# Side-chain replacements in a nanobody against RaiA

The target is ribosome-associated translation inhibitor RaiA from Candidatus Wolfebacteria.

Target sequence: MDMQINIKATNLELTPAIREYIEIKIGSLKRFLKRFEDKSEIEVFVEIARTTRHHHKGNVFYAEVTFSIGKKIFRAEHSDWNIRVAIDRVKDKLQEEIKKYKETKLKITKLK

Starting nanobody, numbered sequentially: EVQLVESGGGLVQAGGSLRLSCVASGIPAMGKLMAWYRQPPGNERDWVATILNDATDYADSVKGRFTVSRDNAKNTLYLQMNSLEPEDTATYYCWDWQRNIWGQGTLVTVSS

Backbone model:
């Protein structure tokens, strides 16, 4: 299995350092996807932004990640004063969503 | 040159149905990741539904009542809205993730 990570930046510069951080952090989810997905490739859509809709905390950075496995969409978002922290929290949220999905799928399989 | 144009809004009685359309022009194909949002009068824009290729996801408030779909041959995104409630009253917008563009919106008014 491989991940194709598509990155979009809105109202902030996508530096090589931030791109690499995203690829490492979001790419780390690959290990949790290998055993229940037999696709050769998963497309992942990452947005990072500095957005006015989060202005209540000043210069708020935002991260959002979306991908799908079959008919199931996995999506998480997080805002933080530090873009790397926002990315970390999104990764953690997605990891939990993947775990929950696996547990539900395993439970259904055992009942059959 | 690239535009998203929503249509199909109008006045409908509670319990009724509407189908919204979003036509992409100026491009050969809309993005893989598309969404519908809505903005109730005097309120912020809220997420309604997402489609990524064949996968779909919905806000809890519309799950089971709304269906997002697309027709790639017509370069059109649809939102089928059933069992409409007064709380669904809003201007509905489609959004293309890759291009970060919005349509002009189409107003849906649900009367009790």
């Amino acid at each position: 299995m491989d991940m194709q990570i598509n990155i979009k930046a809105t109202n902030l510069e996508l530096t090589p350092a931030i791109r690499e951080y995203i690829e490492i952090k979001i790419g780390s989810l690959k290990r949790f996807l290998k055993r229940f997905e037999d696709k050769s490739e998963i497309e992942v859509f990452v947005e990072i932004a500095r957005t006015t809709r989060h202005h209540h905390k000043g210069n708020v950075f935002y991260a959002e990640v979306t991908f799908s496995i079959g008919k199931k969409i996995f999506r998480a978002e997080h805002s933080d004063w530090n873009i790397r922290v926002a990315i970390d929290r999104v990764k953690d949220k997605l990891q939990e969503e993947i775990k929950k999905y696996k547990e539900t799928k395993l439970k259904i399989t055992k009942l059959k | 040159e690239v535009q998203l144009v929503e249509s199909g809004g109008g006045l409908v009685q509670a319990g009724g149905s509407l189908r919204l359309s979003c036509v992409a022009s100026g491009i050969p194909a809309m993005g893989k990741l598309m969404a519908w949002y809505r903005q109730p009068p005097g309120n912020e824009r809220d997420w309604v539904a997402t489609i990524l290729n064949d996968a779909t996801d919905y806000a809890d408030s519309v799950k089971g009542r709304f269906t997002v779909s697309r027709d790639n041959a017509k370069n059109t995104l649809y939102l089928q809205m059933n069992s409409l409630e007064p709380e669904d009253t809003a201007t509905y917008y489609c959004w293309d993730w890759q291009r970060n563009i919005w349509g002009q919106g189409t107003l849906v008014t649900v009367s009790s």

All structures and binding effects here are computed estimates, and none has been tested experimentally.

## CDR2 and the aromatic residue in CDR3

The first step made L52→E and D54→G in the binder's CDR2. L52 had rested on target F45, F67 and S68, while D54 only grazed target K71. Predicted binding was greatly weakened relative to the starting baseline. No reliable pose emerged, perhaps because a charge suited that largely nonpolar patch poorly.

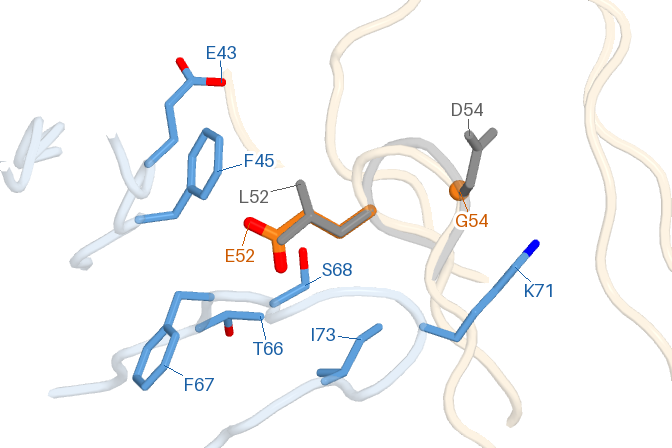
L52→E and D54→G laid onto the earlier pose near target F45, F67 and K71, with old side chains gray, new ones orange and target residues blue. Only one of the repeated predictions is pictured each time, with dashes for its possible hydrogen bonds; the text goes by what most predictions agree on, which may be fewer bonds.

Next came L52→Y and D57→P, where D57 had lain against target I73. With these in place, modelled binding was far weaker than the baseline's. The binder could not be placed confidently; tyrosine's bulk or proline's backbone restriction could have been responsible.

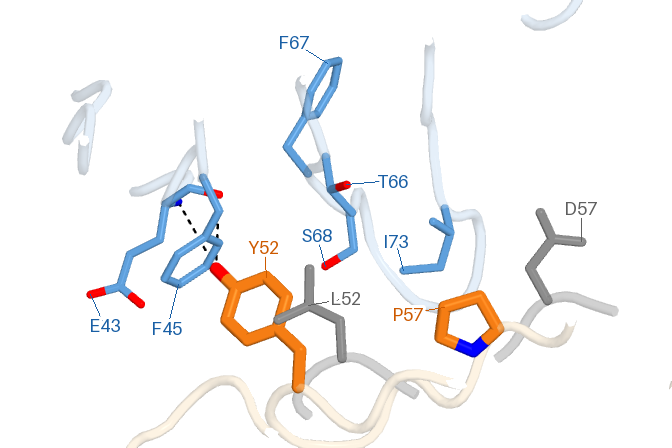
L52→Y and D57→P near target F45, F67 and I73.

D54→Q was paired with W97→T. In CDR3, W97 had covered target K8, F45, V46 and E47, with a backbone hydrogen bond to K8. The computed result was much weaker binding. The pose was again uncertain, plausibly because threonine could not cover the same surface.

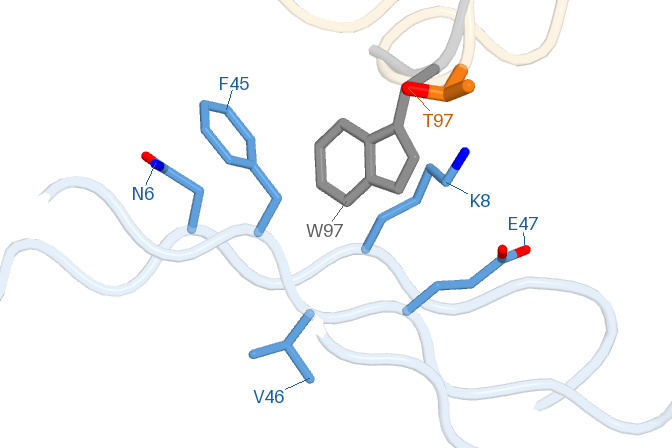
W97→T laid onto the earlier pose beside target K8, F45, V46 and E47.

## The strand surface around target F45, T66 and I73

The binder then took L33→N and D54→H. CDR1's L33 had sat on target F45 and T66. The predicted consequence was impaired binding. N33 scarcely reached either partner and H54 held no lasting contact, suggesting that lost nonpolar packing mattered.

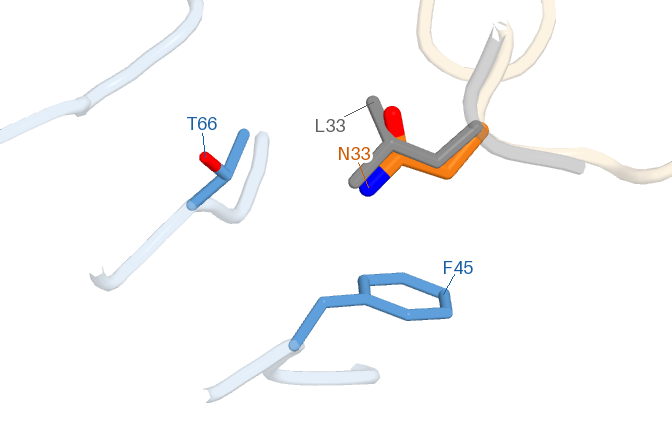
L33→N beside target F45 and T66.

D57→L came with N100→S, replacing the aspartate against target I73 and a CDR3 residue that brushed target K8. Predicted binding improved, and both replacements entered the baseline. L57 lay across target I73 and R75, S100 hydrogen-bonded to K8, and binder W47 also met R75. Leucine probably suited isoleucine and arginine's hydrocarbon stem, though either replacement could have contributed.

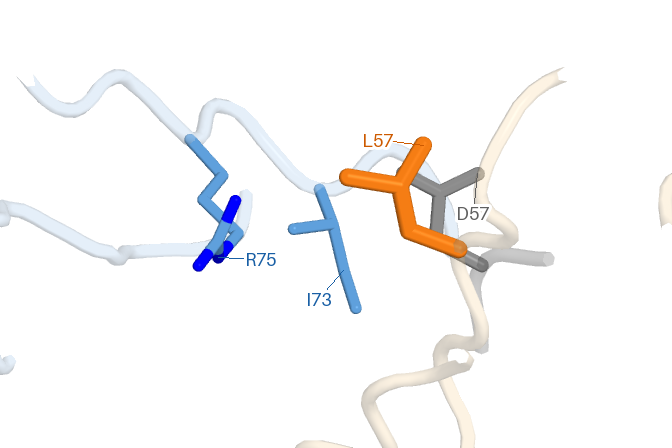
D57→L beside target I73 and R75.

The next step combined L33→Q, at the F45/T66 contact, with T50→G, where threonine lightly touched target T66, I73 and R75. With both in place, modelled binding was weaker than the baseline's. Q33 hydrogen-bonded to T66 but left F45, and G50 only skimmed I73. The new bond apparently did not repay the lost packing.

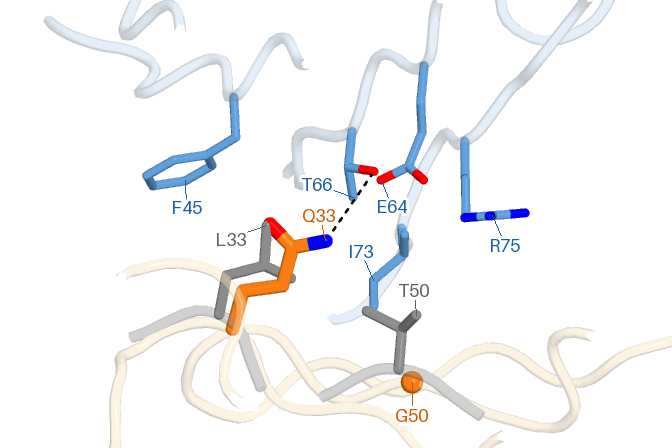
L33→Q and T50→G near target F45, T66 and I73.

The same binder positions then received L33→G and T50→I. Weaker binding was computed. G33 had no persistent contact and I50 only grazed target I73 and R75, so the larger side chain at 50 apparently did not make up for removing leucine.

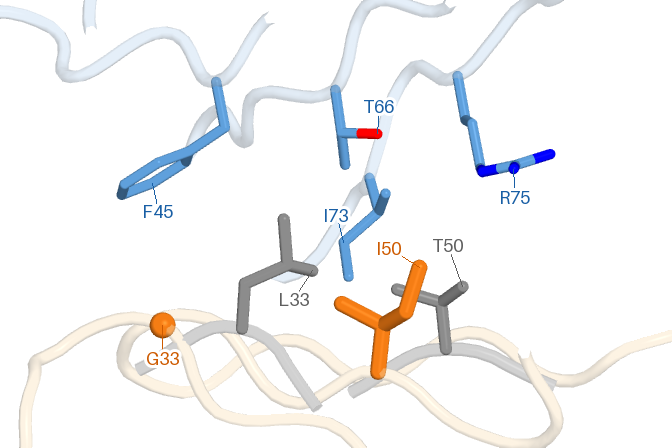
T50→I and L33→G near target F45, T66, I73 and R75.

T50→D was tried with W95→F, whose tryptophan had brushed target K8 and E47. No net effect on binding was predicted, and the baseline stayed. D50 formed a salt bridge with target R75, while F95 kept only a faint K8 contact. The cost of stripping water from the charges may have offset their attraction.

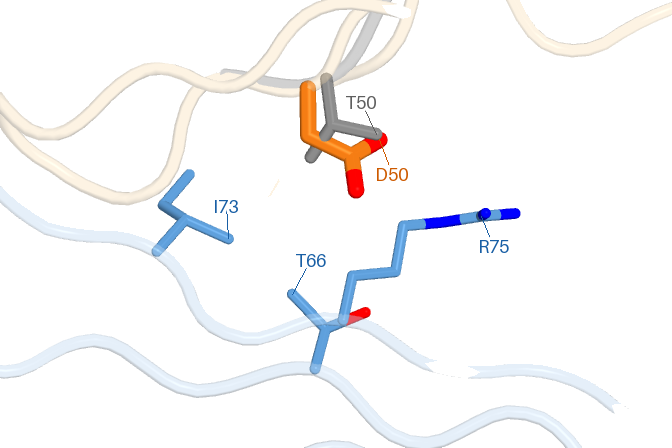
T50→D near target T66, I73 and R75.

L57→V and S100→Y altered the leucine on target I73 and R75 and the serine bonded to target K8. Predicted binding weakened relative to the baseline. V57 kept both partners and Y100 hydrogen-bonded to target T10, but binder W97 lost its backbone bond to K8 and its V46 contact. Tyrosine may have nudged CDR3 out of position.

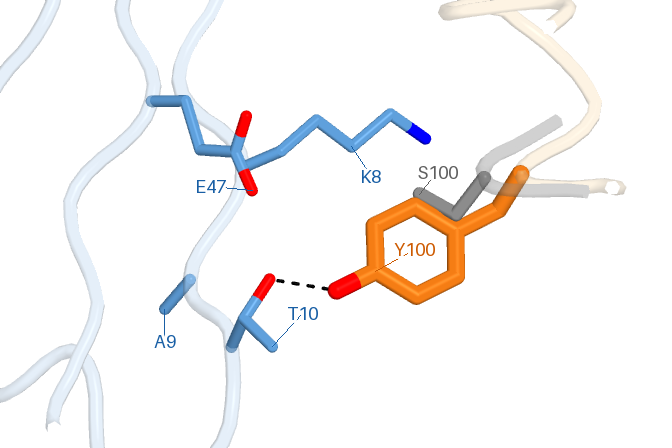
S100→Y near target K8, T10 and E47.

L33→F and L52→F exchanged the leucines flanking target F45; L52 by now also touched target I73. With the pair in place, modelled binding was weaker. F33 kept its partners, but F52 traded target F67 for T66, and binder L57 lost target R75. The rings perhaps fitted less well than branched side chains.

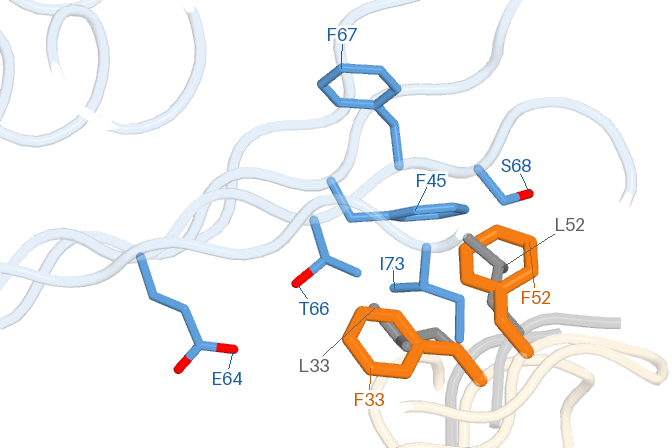
L52→F and L33→F around target F45, T66 and F67.

L52→I and L57→P followed, changing leucines that shared target I73. Computed binding was far weaker. I52 gained a backbone hydrogen bond to target S68, but the pose shifted, binder L33 left target T66, and P57 and W47 no longer lay against target R75. Proline may have distorted CDR2, although its effect was not isolated.

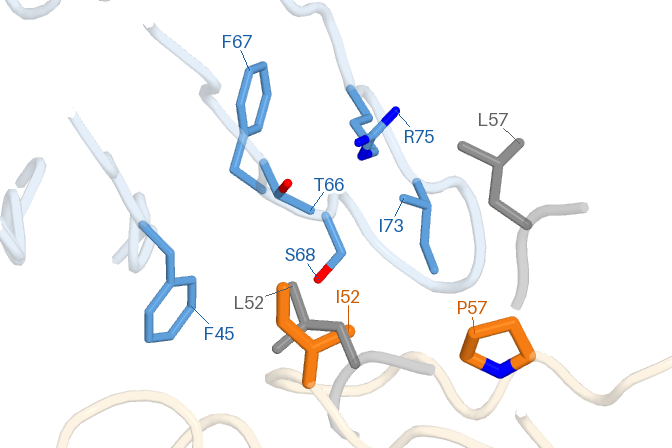
L52→I and L57→P near target F45, S68, I73 and R75.

The binder was next changed by K32→E and L57→Y. K32 had formed a salt bridge with target E43, and L57 had spanned target I73 and R75. Severe impairment was predicted. No dependable pose was found; repulsion between the glutamates and crowding by tyrosine were both plausible causes.

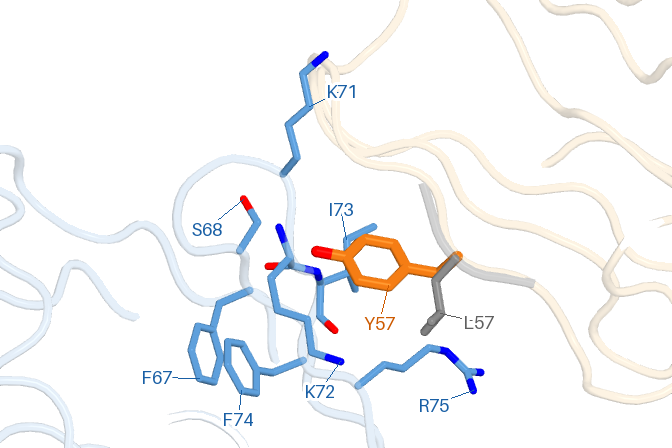
L57→Y laid onto the earlier pose near target I73 and R75.

## CDR3 and the target surfaces around K8 and K71

A55→L accompanied W97→Y. A55 had touched target K71 and I73, while W97 lay over target N6, K8, F45 and V46. Predicted binding improved, and this pair joined the baseline. L55 kept alanine's partners, presumably covering them more fully. Y97 retained aromatic packing and hydrogen-bonded to the backbone of N6 and V46, plausibly through the hydroxyl that tryptophan lacks. Binder Q98 took over the backbone bond to K8 as S100 lost its own bond there, and framework Y37 bonded to target E64 and R75. Neither replacement could be credited alone.

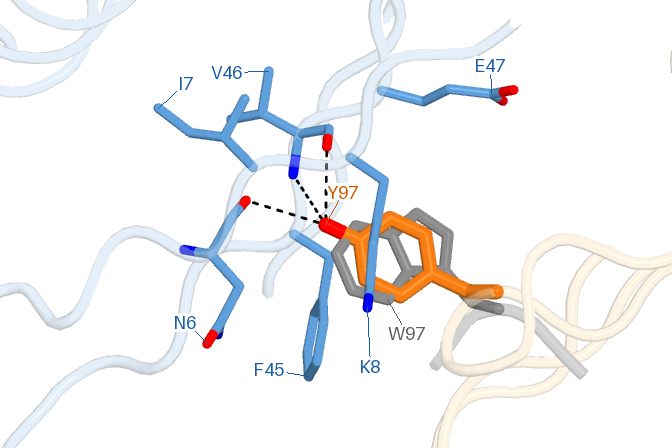
W97→Y among target N6, K8, F45 and V46.

L55→M and S100→Q replaced the leucine on target K71 and I73 and a serine now only grazing target K8. With these in place, modelled binding was weaker than the baseline's. M55 exchanged I73 for target S68, while Q100 lay along K8 and hydrogen-bonded to target T10. Losing the branched contact with I73 may have outweighed those gains.

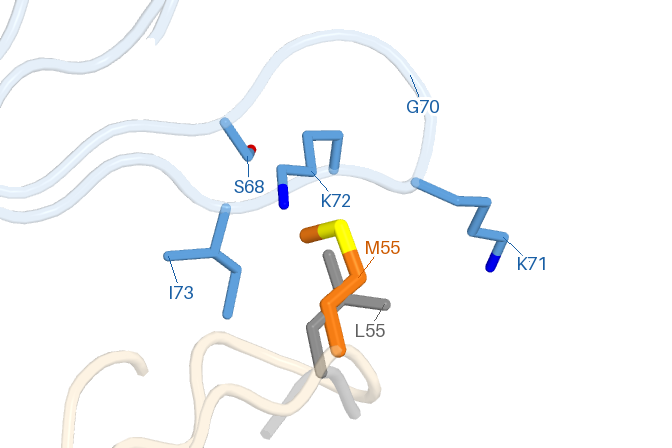
L55→M near target S68, K71 and I73.

Y97→G and S100→R changed the ring bonded to target N6 and V46, along with that same serine. Much weaker binding was computed. R100 formed a salt bridge with target E47, but G97 made no lasting contact. A surface charge pair probably could not substitute for the ring's packing and hydrogen bonds.

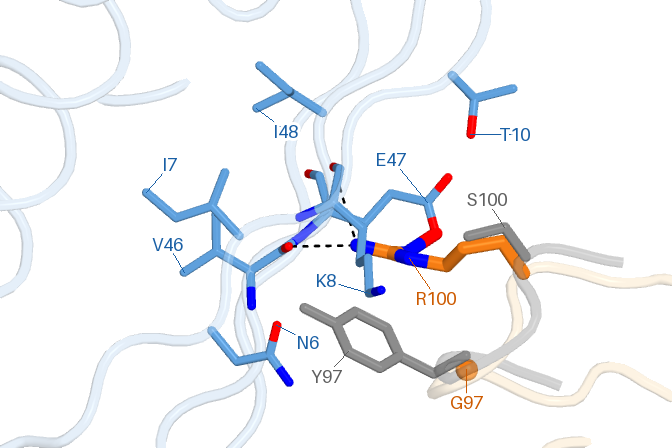
Y97→G and S100→R near target N6, K8, V46 and E47.

The binder then received K32→Y and W95→N, at residues that had met target E43 and E47, respectively. The predicted consequence was impaired binding. Y32 hydrogen-bonded to E43 and touched target F45, but N95 fell out of contact and binder Q98 lost its backbone bond to target K8. Giving up either the salt bridge or tryptophan's support of CDR3 could explain this.

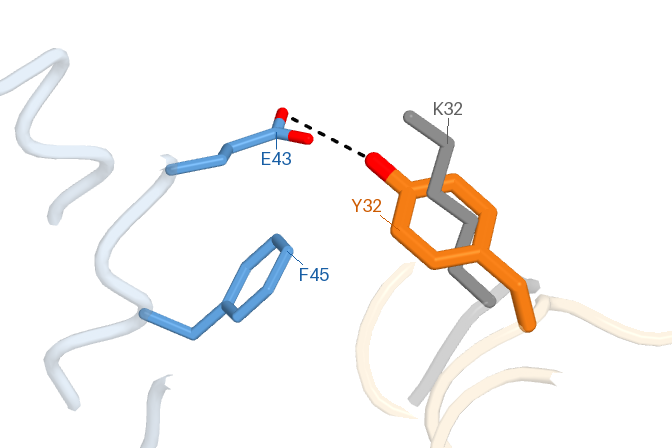
K32→Y beside target E43 and F45.

L55→D and Y97→D put aspartates where leucine had met target K71 and I73 and tyrosine had covered target K8, F45 and V46. Predicted binding was greatly weakened. No trustworthy pose remained, suggesting that nearby lysines could not compensate for placing short, charged groups on nonpolar surfaces.

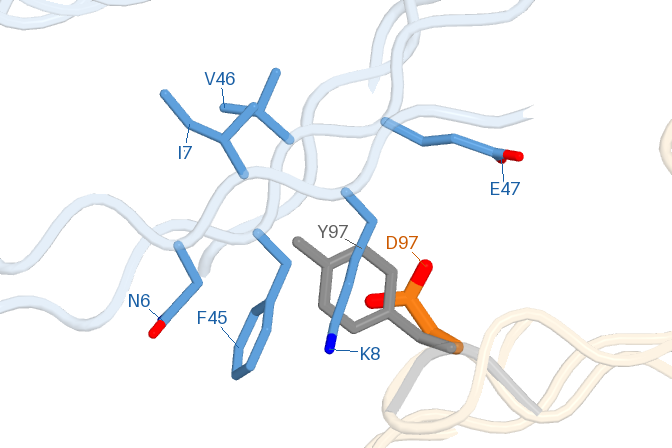
Y97→D laid onto the earlier pose near target K8, F45 and V46.

R99→Y came with S100→N, which restored the original asparagine. R99 had no stable target contact, and S100 only brushed target K8. With both in place, modelled binding was stronger than the baseline's, and both were kept. N100 hydrogen-bonded to target T10, and binder Y97 settled against target N6. Y99 stayed out of contact, so the contacts do not explain any contribution it made.

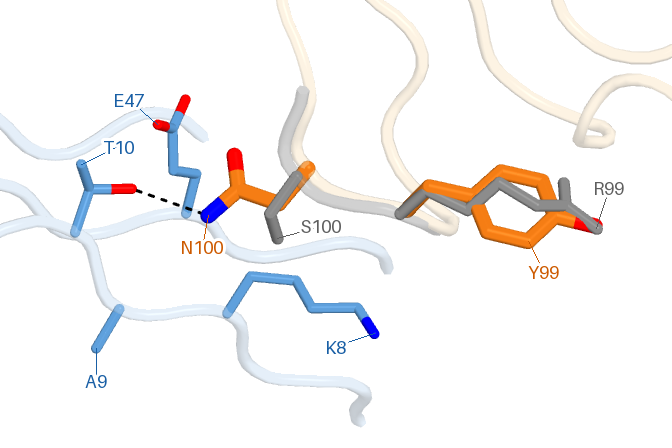
S100→N and R99→Y near target K8, A9, T10 and E47.

## The whole interface

The best design carried A55→L, D57→L, W97→Y and R99→Y. It had a confidently modelled interface and was predicted to bind far better than the starting nanobody.

Final sequence: EVQLVESGGGLVQAGGSLRLSCVASGIPAMGKLMAWYRQPPGNERDWVATILNDLTLYADSVKGRFTVSRDNAKNTLYLQMNSLEPEDTATYYCWDYQYNIWGQGTLVTVSS

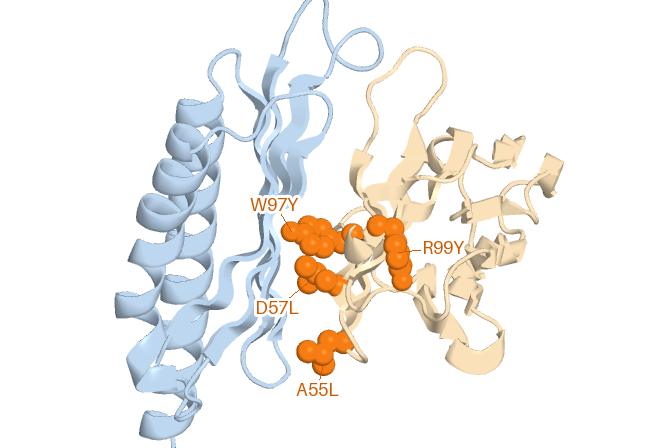
The final complex, with the target pale blue, the binder pale orange and side chains that differ from the start as orange spheres.

Replacements always came in pairs, so preferences at single positions are inferences. The predictions favor leucines across the target's strands: binder L33 and L52 around target F45, and L55 and L57 around target I73. In CDR3, they favor tyrosine at 97, covering target K8 and F45 while bonding to the backbone of N6 and V46, with a small polar N100 reaching target T10. Around these, they favor keeping binder K32 opposite target E43, W95 against target E47, and Y37 and W47 beside target R75.

The predictions argue against shrinking 33 or 97, putting rings at 33 or 52, placing proline at 57, or introducing acidic residues at 32, 52, 55 or 97. In these models, a new hydrogen bond or salt bridge was generally a poor trade for nonpolar packing.